The target is a phage protein from Bacillus subtilis.

Target sequence: MKIIKELERGINRLKAKDPFDEAASNLIICIAAYCSEAKINLTTEDGKLNTDLLTRLIEDMPKVIHDLDDSSDAKQYFNHHFGQLALPLLESIKTMAMSVVRHFD

Starting nanobody, numbered sequentially like the target: QVKLEESGGGLVQAGRSLRLSCAASEHSFDSYIMGWFRQAPGKERESVAVISPAGDSTSYADSVKGRFTISRDNAKKTLYLQMNSLKPEDTAVYYCAAKRVRRYEAASWGQGTQVTVSS

Backbone model:
């Protein structure tokens, strides 16, 4: 998906080798996978990334993931990377991911 | 920008323990997600353990689960790593890192402390 590749490039430019940025990046990728499955368009009318929508989805992601079918690629990806994390650490990662997304503006 | 200084590294025999400390010079210590990372010669830096700003949630690399414990004392502005049952494979430079959760900025890193585990 073209928009997911643009997200990955932007994340790589933010020194994704920083382990904290890697966790935030994985959460953003998880949301992109969810949007692909749900046919949610992450592009504005101008063809740019819809950072407001992406930020809202990041904030809501744990609740949204919980309601997905177990066969969902997005749910499997979430559980692989974040399934062992208690809520306080996940909230920190969500906050960092929203900060990364705002930088794309 | 927080300044971080690791201590507690050294040469130790396999099967023994070490405790690493990381002192921070910032009064807003409780706003930082923190972690321990390590880099062996010729290898990429890898995550060892991560801890939430309040200290109430942790995550560990599979290779250290059950042997290492990350903790923090926010009043003393100090991060710890208790390393038990050390193996030669644990030999690396260990780095303390911190990132302010609400700000877009690169993580702050200490200069590292060498841990060498002899067989």
């Amino acid at each position: 998906m073209k928009i997911i590749k643009e997200l990955e490039r932007g994340i790589n430019r933010l020194k994704a080798k920083d382990p904290f940025d890697e966790a935030a990046s994985n959460l953003i990728i998880c949301i992109a996978a969810y949007c692909s499955e749900a046919k949610i368009n992450l592009t504005t009318e101008d063809g740019k990334l819809n950072t407001d929508l992406l930020t809202r989805l990041i904030e809501d992601m744990p609740k949204v993931i919980h309601d997905l079918d177990d066969s969902s690629d997005a749910k499997q990806y979430f559980n692989h990377h974040f399934g062992q994390l208690a809520l306080p650490l996940l909230e920190s990662i969500k906050t960092m991911a929203m900060s990364v997304v705002r930088h794309f503006d | 920008q927080v300044k971080l200084e690791e201590s507690g590294g050294g040469l130790v025999q396999a099967g023994r323990s070490l405790r690493l400390s990381c002192a921070a010079s910032e009064h807003s210590f409780d706003s930082y997600i923190m972690g321990w990372f390590r880099q062996a010669p010729g290898k990429e830096r890898e995550s060892v353990a991560v801890i939430s700003p309040a200290g109430d949630s942790t995550s560990y690399a599979d290779s250290v689960k059950g042997r290492f414990t990350i903790s923090r004392d926010n009043a003393k502005k100090t991060l710890y790593l208790q390393m038990n049952s050390l193996k030669p494979e644990d030999t690396a430079v260990y780095y303390c890192a911190a990132k302010r959760v609400r700000r877009y900025e690169a993580a702050s890193w200490g200069q590292g402390t060498q841990v060498t585990v002899s067989s």

All structures here are modelled, and every effect on binding is predicted from them rather than measured.

## Candidate 1

As a result of K99N/R103Q, predicted affinity decreases, and no reliable pose emerges. In the starting CDR3, Lys99 lies against the target's Phe20 and Met96 and forms a salt bridge with its Asp21, whereas Arg103 only grazes the target. Short, neutral asparagine cannot replace that charge pairing, the likelier cause.

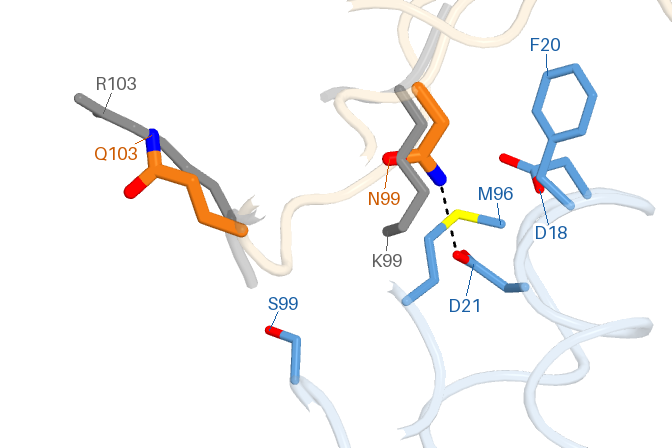
K99N/R103Q near target Phe20, Asp21, Met96 and Ser99, with old side chains gray, new ones orange and target residues blue. The close-ups each come from a single predicted structure, whose polar contacts are dashed; the text follows the consensus of the predictions, so the two can differ.

## Candidate 2

Under I33V/R103P, the interface is expected to weaken, and the binder's placement becomes uncertain. Ile33 in CDR1 rests on the target's hydrophobic Phe20, Leu89 and Met96. Valine may underfill this patch, or proline may distort CDR3.

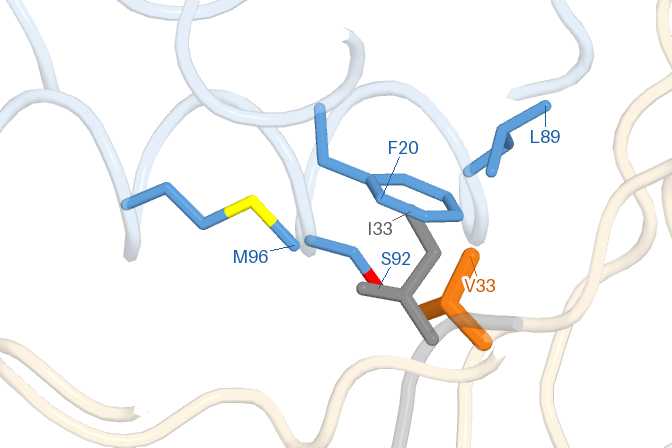
I33V beside target Phe20, Leu89 and Met96.

## Candidate 3

For R103G/A107P, the prediction is that binding stays about level. Proline keeps Ala107's packing against target Asp18 and Phe20 but, lacking an amide hydrogen, loses the backbone hydrogen bond to Asp18. New hydrogen bonds may compensate, from Gly103 to target Ser99 and from Tyr104 to the target backbone at Ser99 and His103. The starting sequence remains the working design.

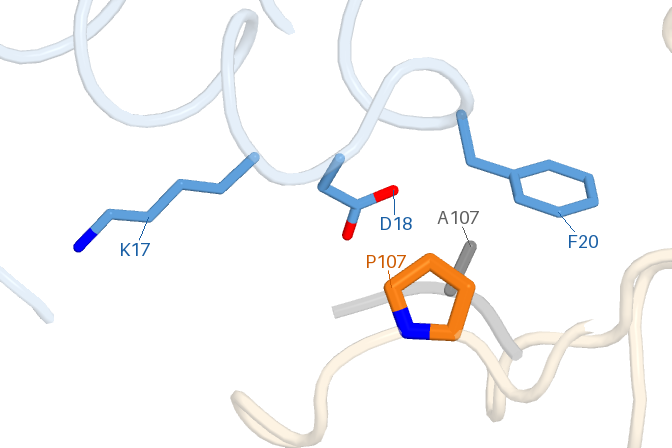
A107P beside target Asp18 and Phe20.

## Candidate 4

The binder bearing S57V/A106D is predicted to bind less well than the working design, with no dependable pose. Ser57 in CDR2 sits against target Pro88 and Leu89, where branched valine may be too wide. Alternatively, aspartate at 106 may be repelled by the target's nearby Asp18.

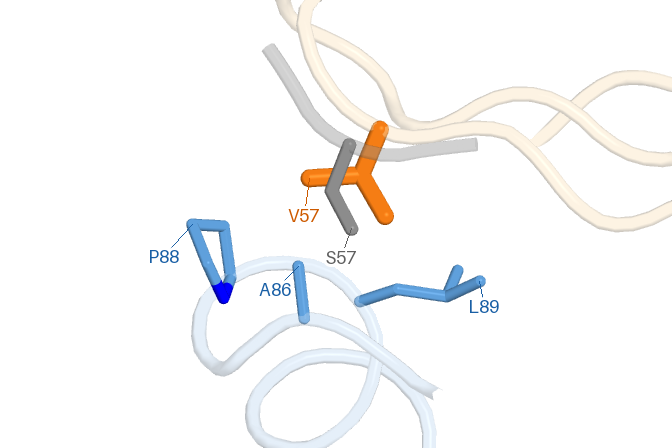
S57V beside target Pro88 and Leu89.

## Candidate 5

Our model suggests that S52N/V101L enhances recognition of the target. Leu101 keeps valine's contacts with target Ser92 and Thr95 and also reaches Met96, plausibly burying more hydrophobic surface. Asn52 retains target Leu89 but gives up Pro88. Elsewhere, the binder's Ser57 gains a hydrogen bond to the Leu89 backbone, and its Arg102 settles against Thr95. Both mutations enter the working design, their contributions unresolved.

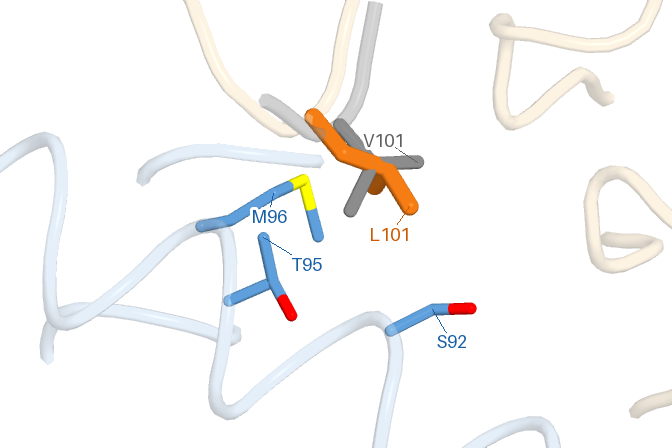
V101L beside target Ser92, Thr95 and Met96.

## Candidate 6

With I33K/Y104F, computed affinity falls sharply, leaving no credible pose. Lysine brings a charge to the hydrophobic site that Ile33 occupies on target Phe20 and Met96, a probable burden. Phenylalanine removes only the hydroxyl of Tyr104, which packs against target Leu14, Val100 and His103 and bonds to Ser99 through the backbone.

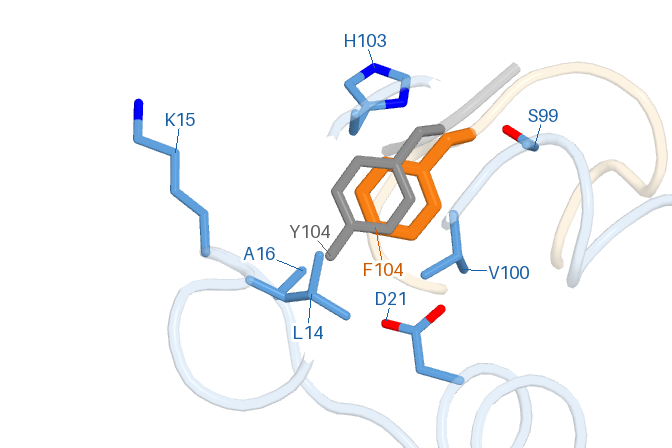
Y104F, overlaid on the earlier design's pose, near target Leu14, Ser99, Val100 and His103.

## Candidate 7

Under I33Y/E105I, the modelled interface becomes weaker and the pose indeterminate. Glu105 makes only marginal contact with target Asp18, so suspicion falls on tyrosine, which may be too bulky for Ile33's place against target Phe20 and Met96.

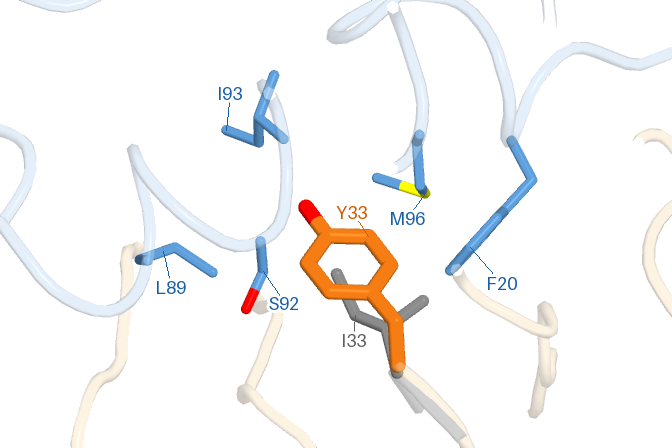
I33Y beside target Phe20, Leu89 and Met96.

## Candidate 8

The forecast for S57D/L101H is that binding drops steeply, without a trustworthy pose. Aspartate puts a charge where Ser57 meets target Pro88 and Leu89 and bonds to the latter's backbone. Histidine puts a polar ring where Leu101 covers target Ser92, Thr95 and Met96. Either could disrupt the packing.

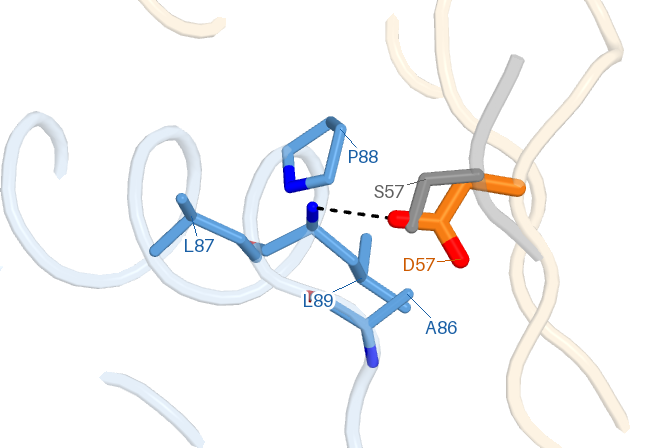
S57D beside target Pro88 and Leu89.

## Candidate 9

The binder bearing V50A/R102F is expected to adhere far less well than the working design and cannot be placed reliably. Val50 only brushes target Phe20 and Leu89, while Arg102 leans on target Thr95. These modest contacts do not explain so large a loss.

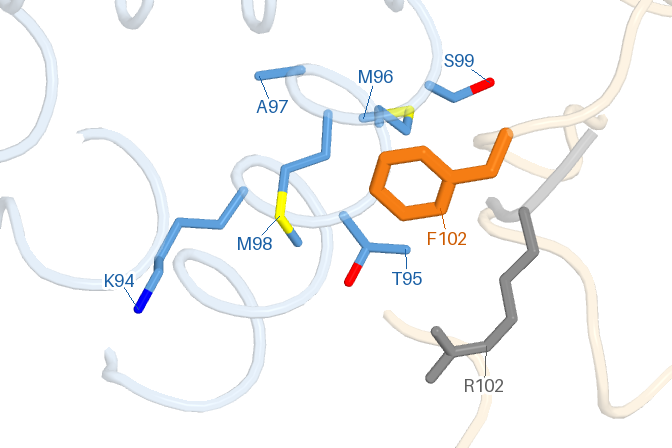
R102F, overlaid on the earlier design's pose, near target Thr95, Met96 and Ser99.

## Candidate 10

Modelling suggests that I33T/G35A greatly hinders recognition, and no convincing pose results. Threonine offers target Phe20 and Met96 a smaller, more polar partner than Ile33. Gly35 lies at the edge of the same Phe20, where an added methyl might cause crowding.

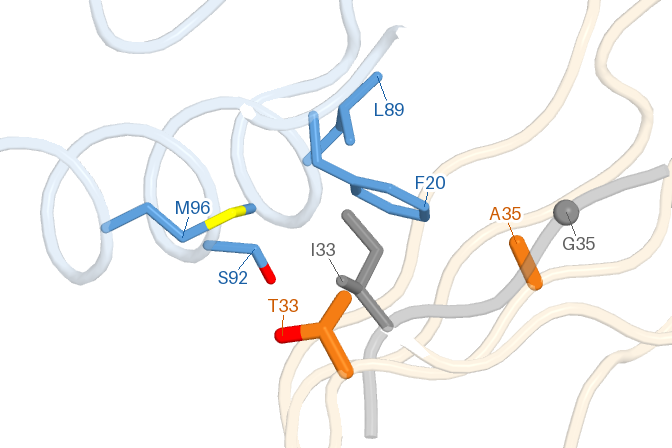
I33T/G35A beside target Phe20, Leu89 and Met96.

## Candidate 11

As a result of S57L/Y104P, predicted affinity decreases greatly, and the pose is unresolved. Proline removes the ring that Tyr104 lays on target Leu14, Val100 and His103, and constrains the loop. Leucine may also overfill Ser57's site beside target Pro88 and Leu89.

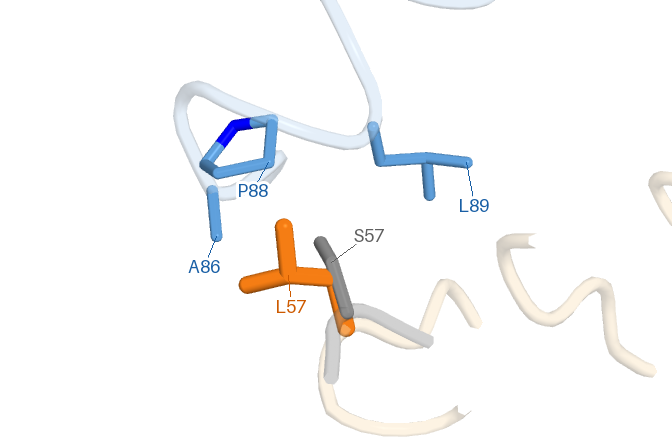
S57L beside target Pro88 and Leu89.

## Candidate 12

Under S57D/L101M, the interface is predicted to become much weaker, again without a secure pose. Methionine is a fairly conservative replacement for Leu101 against target Ser92, Thr95 and Met96. The mutation shared with candidate 8, aspartate beside target Pro88 and Leu89, is therefore the stronger suspect, although it is never tested alone.

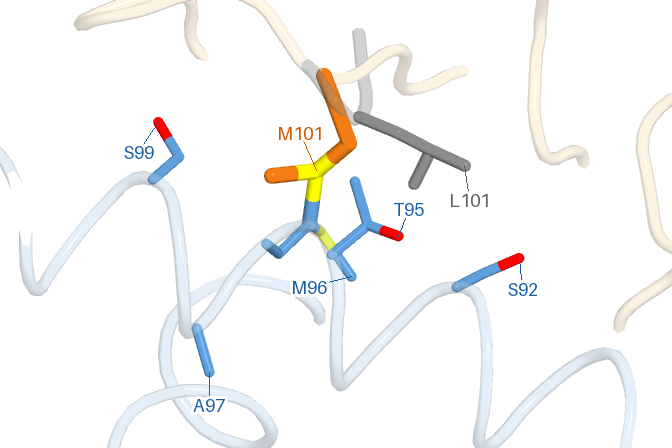
L101M beside target Ser92, Thr95 and Met96.

## Candidate 13

For T58Q/Y104W, predicted binding rises. Trp104 keeps tyrosine's contacts with target Leu14 and His103, relinquishes Val100 and the bond to Ser99, and forms a hydrogen bond with Asp21. An indole suits such a mixed site, offering both a broad nonpolar face and a donor for the carboxylate. Position 58 skims target Leu89 before and after, so tryptophan is the likelier contributor. Both mutations join the working design.

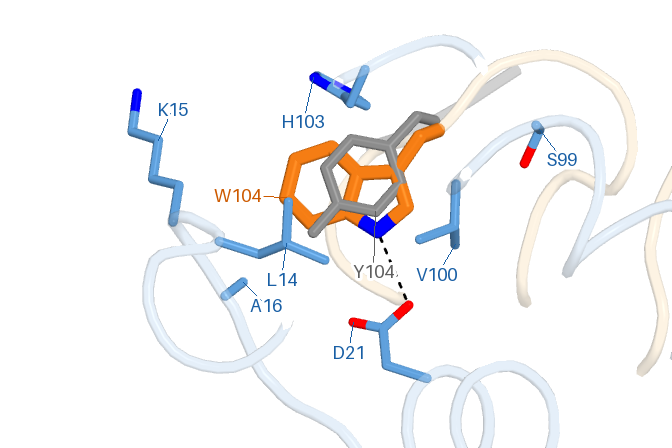
Y104W near target Leu14, Asp21, Val100 and His103.

## Candidate 14

The binder bearing I33L/R100Y is predicted to bind about as well as the working design, which is retained. Leu33 preserves packing on target Phe20 and Met96, suggesting that an aliphatic residue of isoleucine's size suffices. It loses target Leu89, however, and the binder's Leu101 loses Thr95. Arg100 scarcely meets target Met96, and Tyr100 makes no persistent contact.

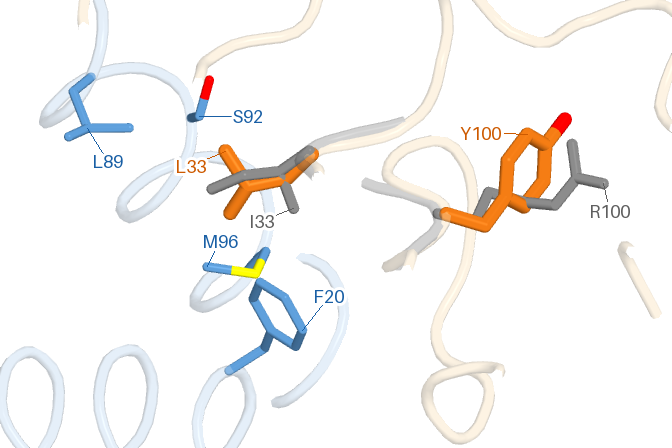
I33L/R100Y near target Phe20, Leu89 and Met96.

## Candidate 15

The model indicates that R102G/A106F severely impairs recognition, yielding no reliable pose. The binder's Arg102 packs against target Thr95 and forms a backbone hydrogen bond with the target's own Arg102. Glycine removes that packing and may loosen CDR3, while phenylalanine adds bulk where Ala106 just reaches target Ala16 and Asp18.

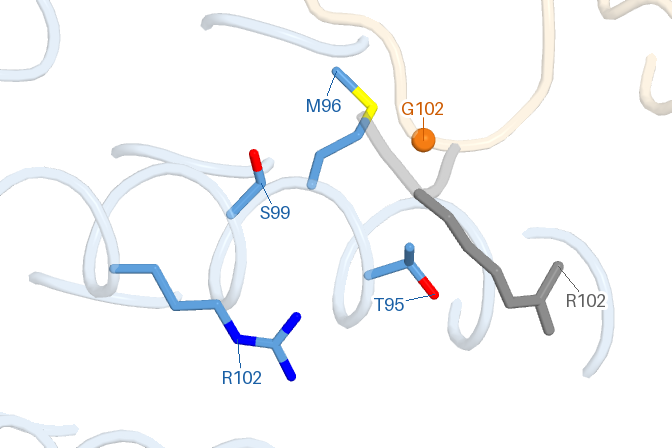
R102G near target Thr95, Ser99 and Arg102.

## Candidate 16

With N52S/W104L, computed affinity decreases substantially. Ser52 contacts target Leu89 as asparagine does. Leu104 still packs on target Leu14 and His103 and adds Val100, but cannot hydrogen bond to Asp21. Nonpolar contact alone appears not to replace the indole, though the reversion at 52 may share responsibility.

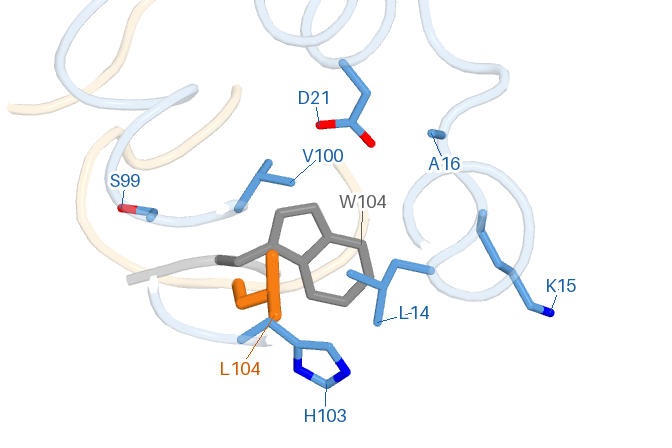
W104L near target Leu14, Asp21, Val100 and His103.

## Candidate 17

Under S57A/A106Q, the interface is expected to strengthen. Ala57 keeps serine's packing on target Pro88 and Leu89 but loses the hydrogen bond to the Leu89 backbone. Gln106 lightly touches target Asp18 and no longer Ala16, and the binder's Lys99 stops packing on Asp18. These contacts do not readily explain the gain, although a methyl may suit the nonpolar site at 57. Both mutations are kept.

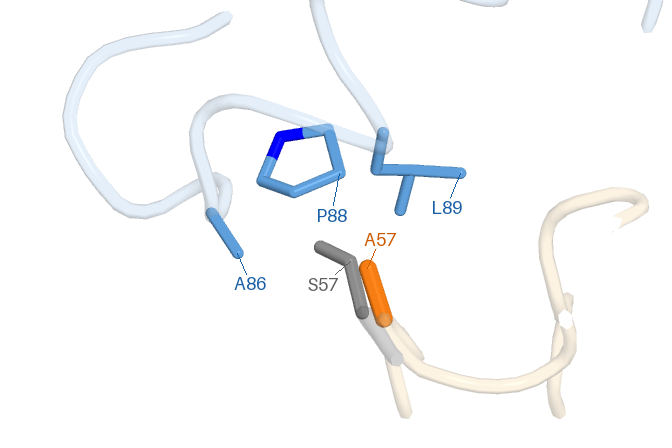
S57A beside target Pro88 and Leu89.

## The resulting design

Candidate 17 is the best overall, carrying S52N/S57A/T58Q/V101L/Y104W/A106Q. Its modelled interface is confident, and it is predicted to bind far better than the starting nanobody.

Final sequence: QVKLEESGGGLVQAGRSLRLSCAASEHSFDSYIMGWFRQAPGKERESVAVINPAGDAQSYADSVKGRFTISRDNAKKTLYLQMNSLKPEDTAVYYCAAKRLRRWEQASWGQGTQVTVSS

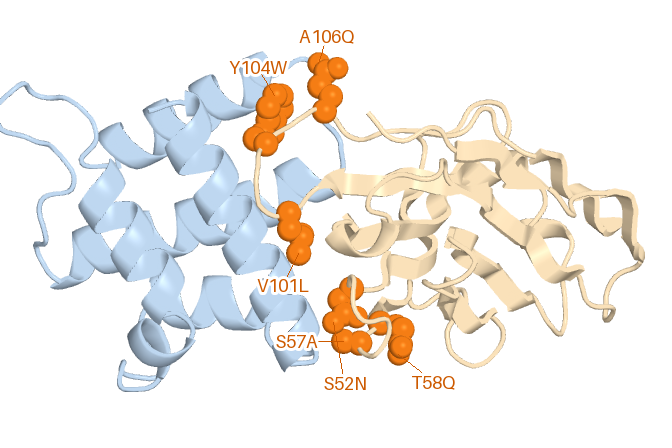
The final complex, with the target pale blue, the binder pale orange and side chains that differ from the start as orange spheres.

## What the target favors

The predictions favor hydrophobic cover for the target's Phe20 and Met96. The binder's Ile33 and Lys99 touch both, with Phe37, Ala97 and Ala107 also surrounding Phe20, and framework Phe37 and Trp109 meeting the adjacent Pro19. Position 33 appears to need isoleucine or leucine, and leucine at 101 extends the cover along target Ser92, Thr95 and Met96.

The target's acidic residues favor a positive charge and hydrogen bond donors. In the final model, Lys99 forms salt bridges with Asp18 and Asp21, the Ala107 backbone bonds to Asp18, and Trp104 bonds to Asp21 while packing against Leu14 and His103. Binder position 57 favors a small, neutral side chain against target Pro88 and Leu89, and arginine is best retained at binder position 102, beside target Thr95.

Because every mutation is tested in a pair, these preferences remain inferences. The predictions argue against smaller, polar or aromatic residues at binder position 33, larger or charged ones at 57, and loss of either the lysine at 99 or the aromatic ring at 104.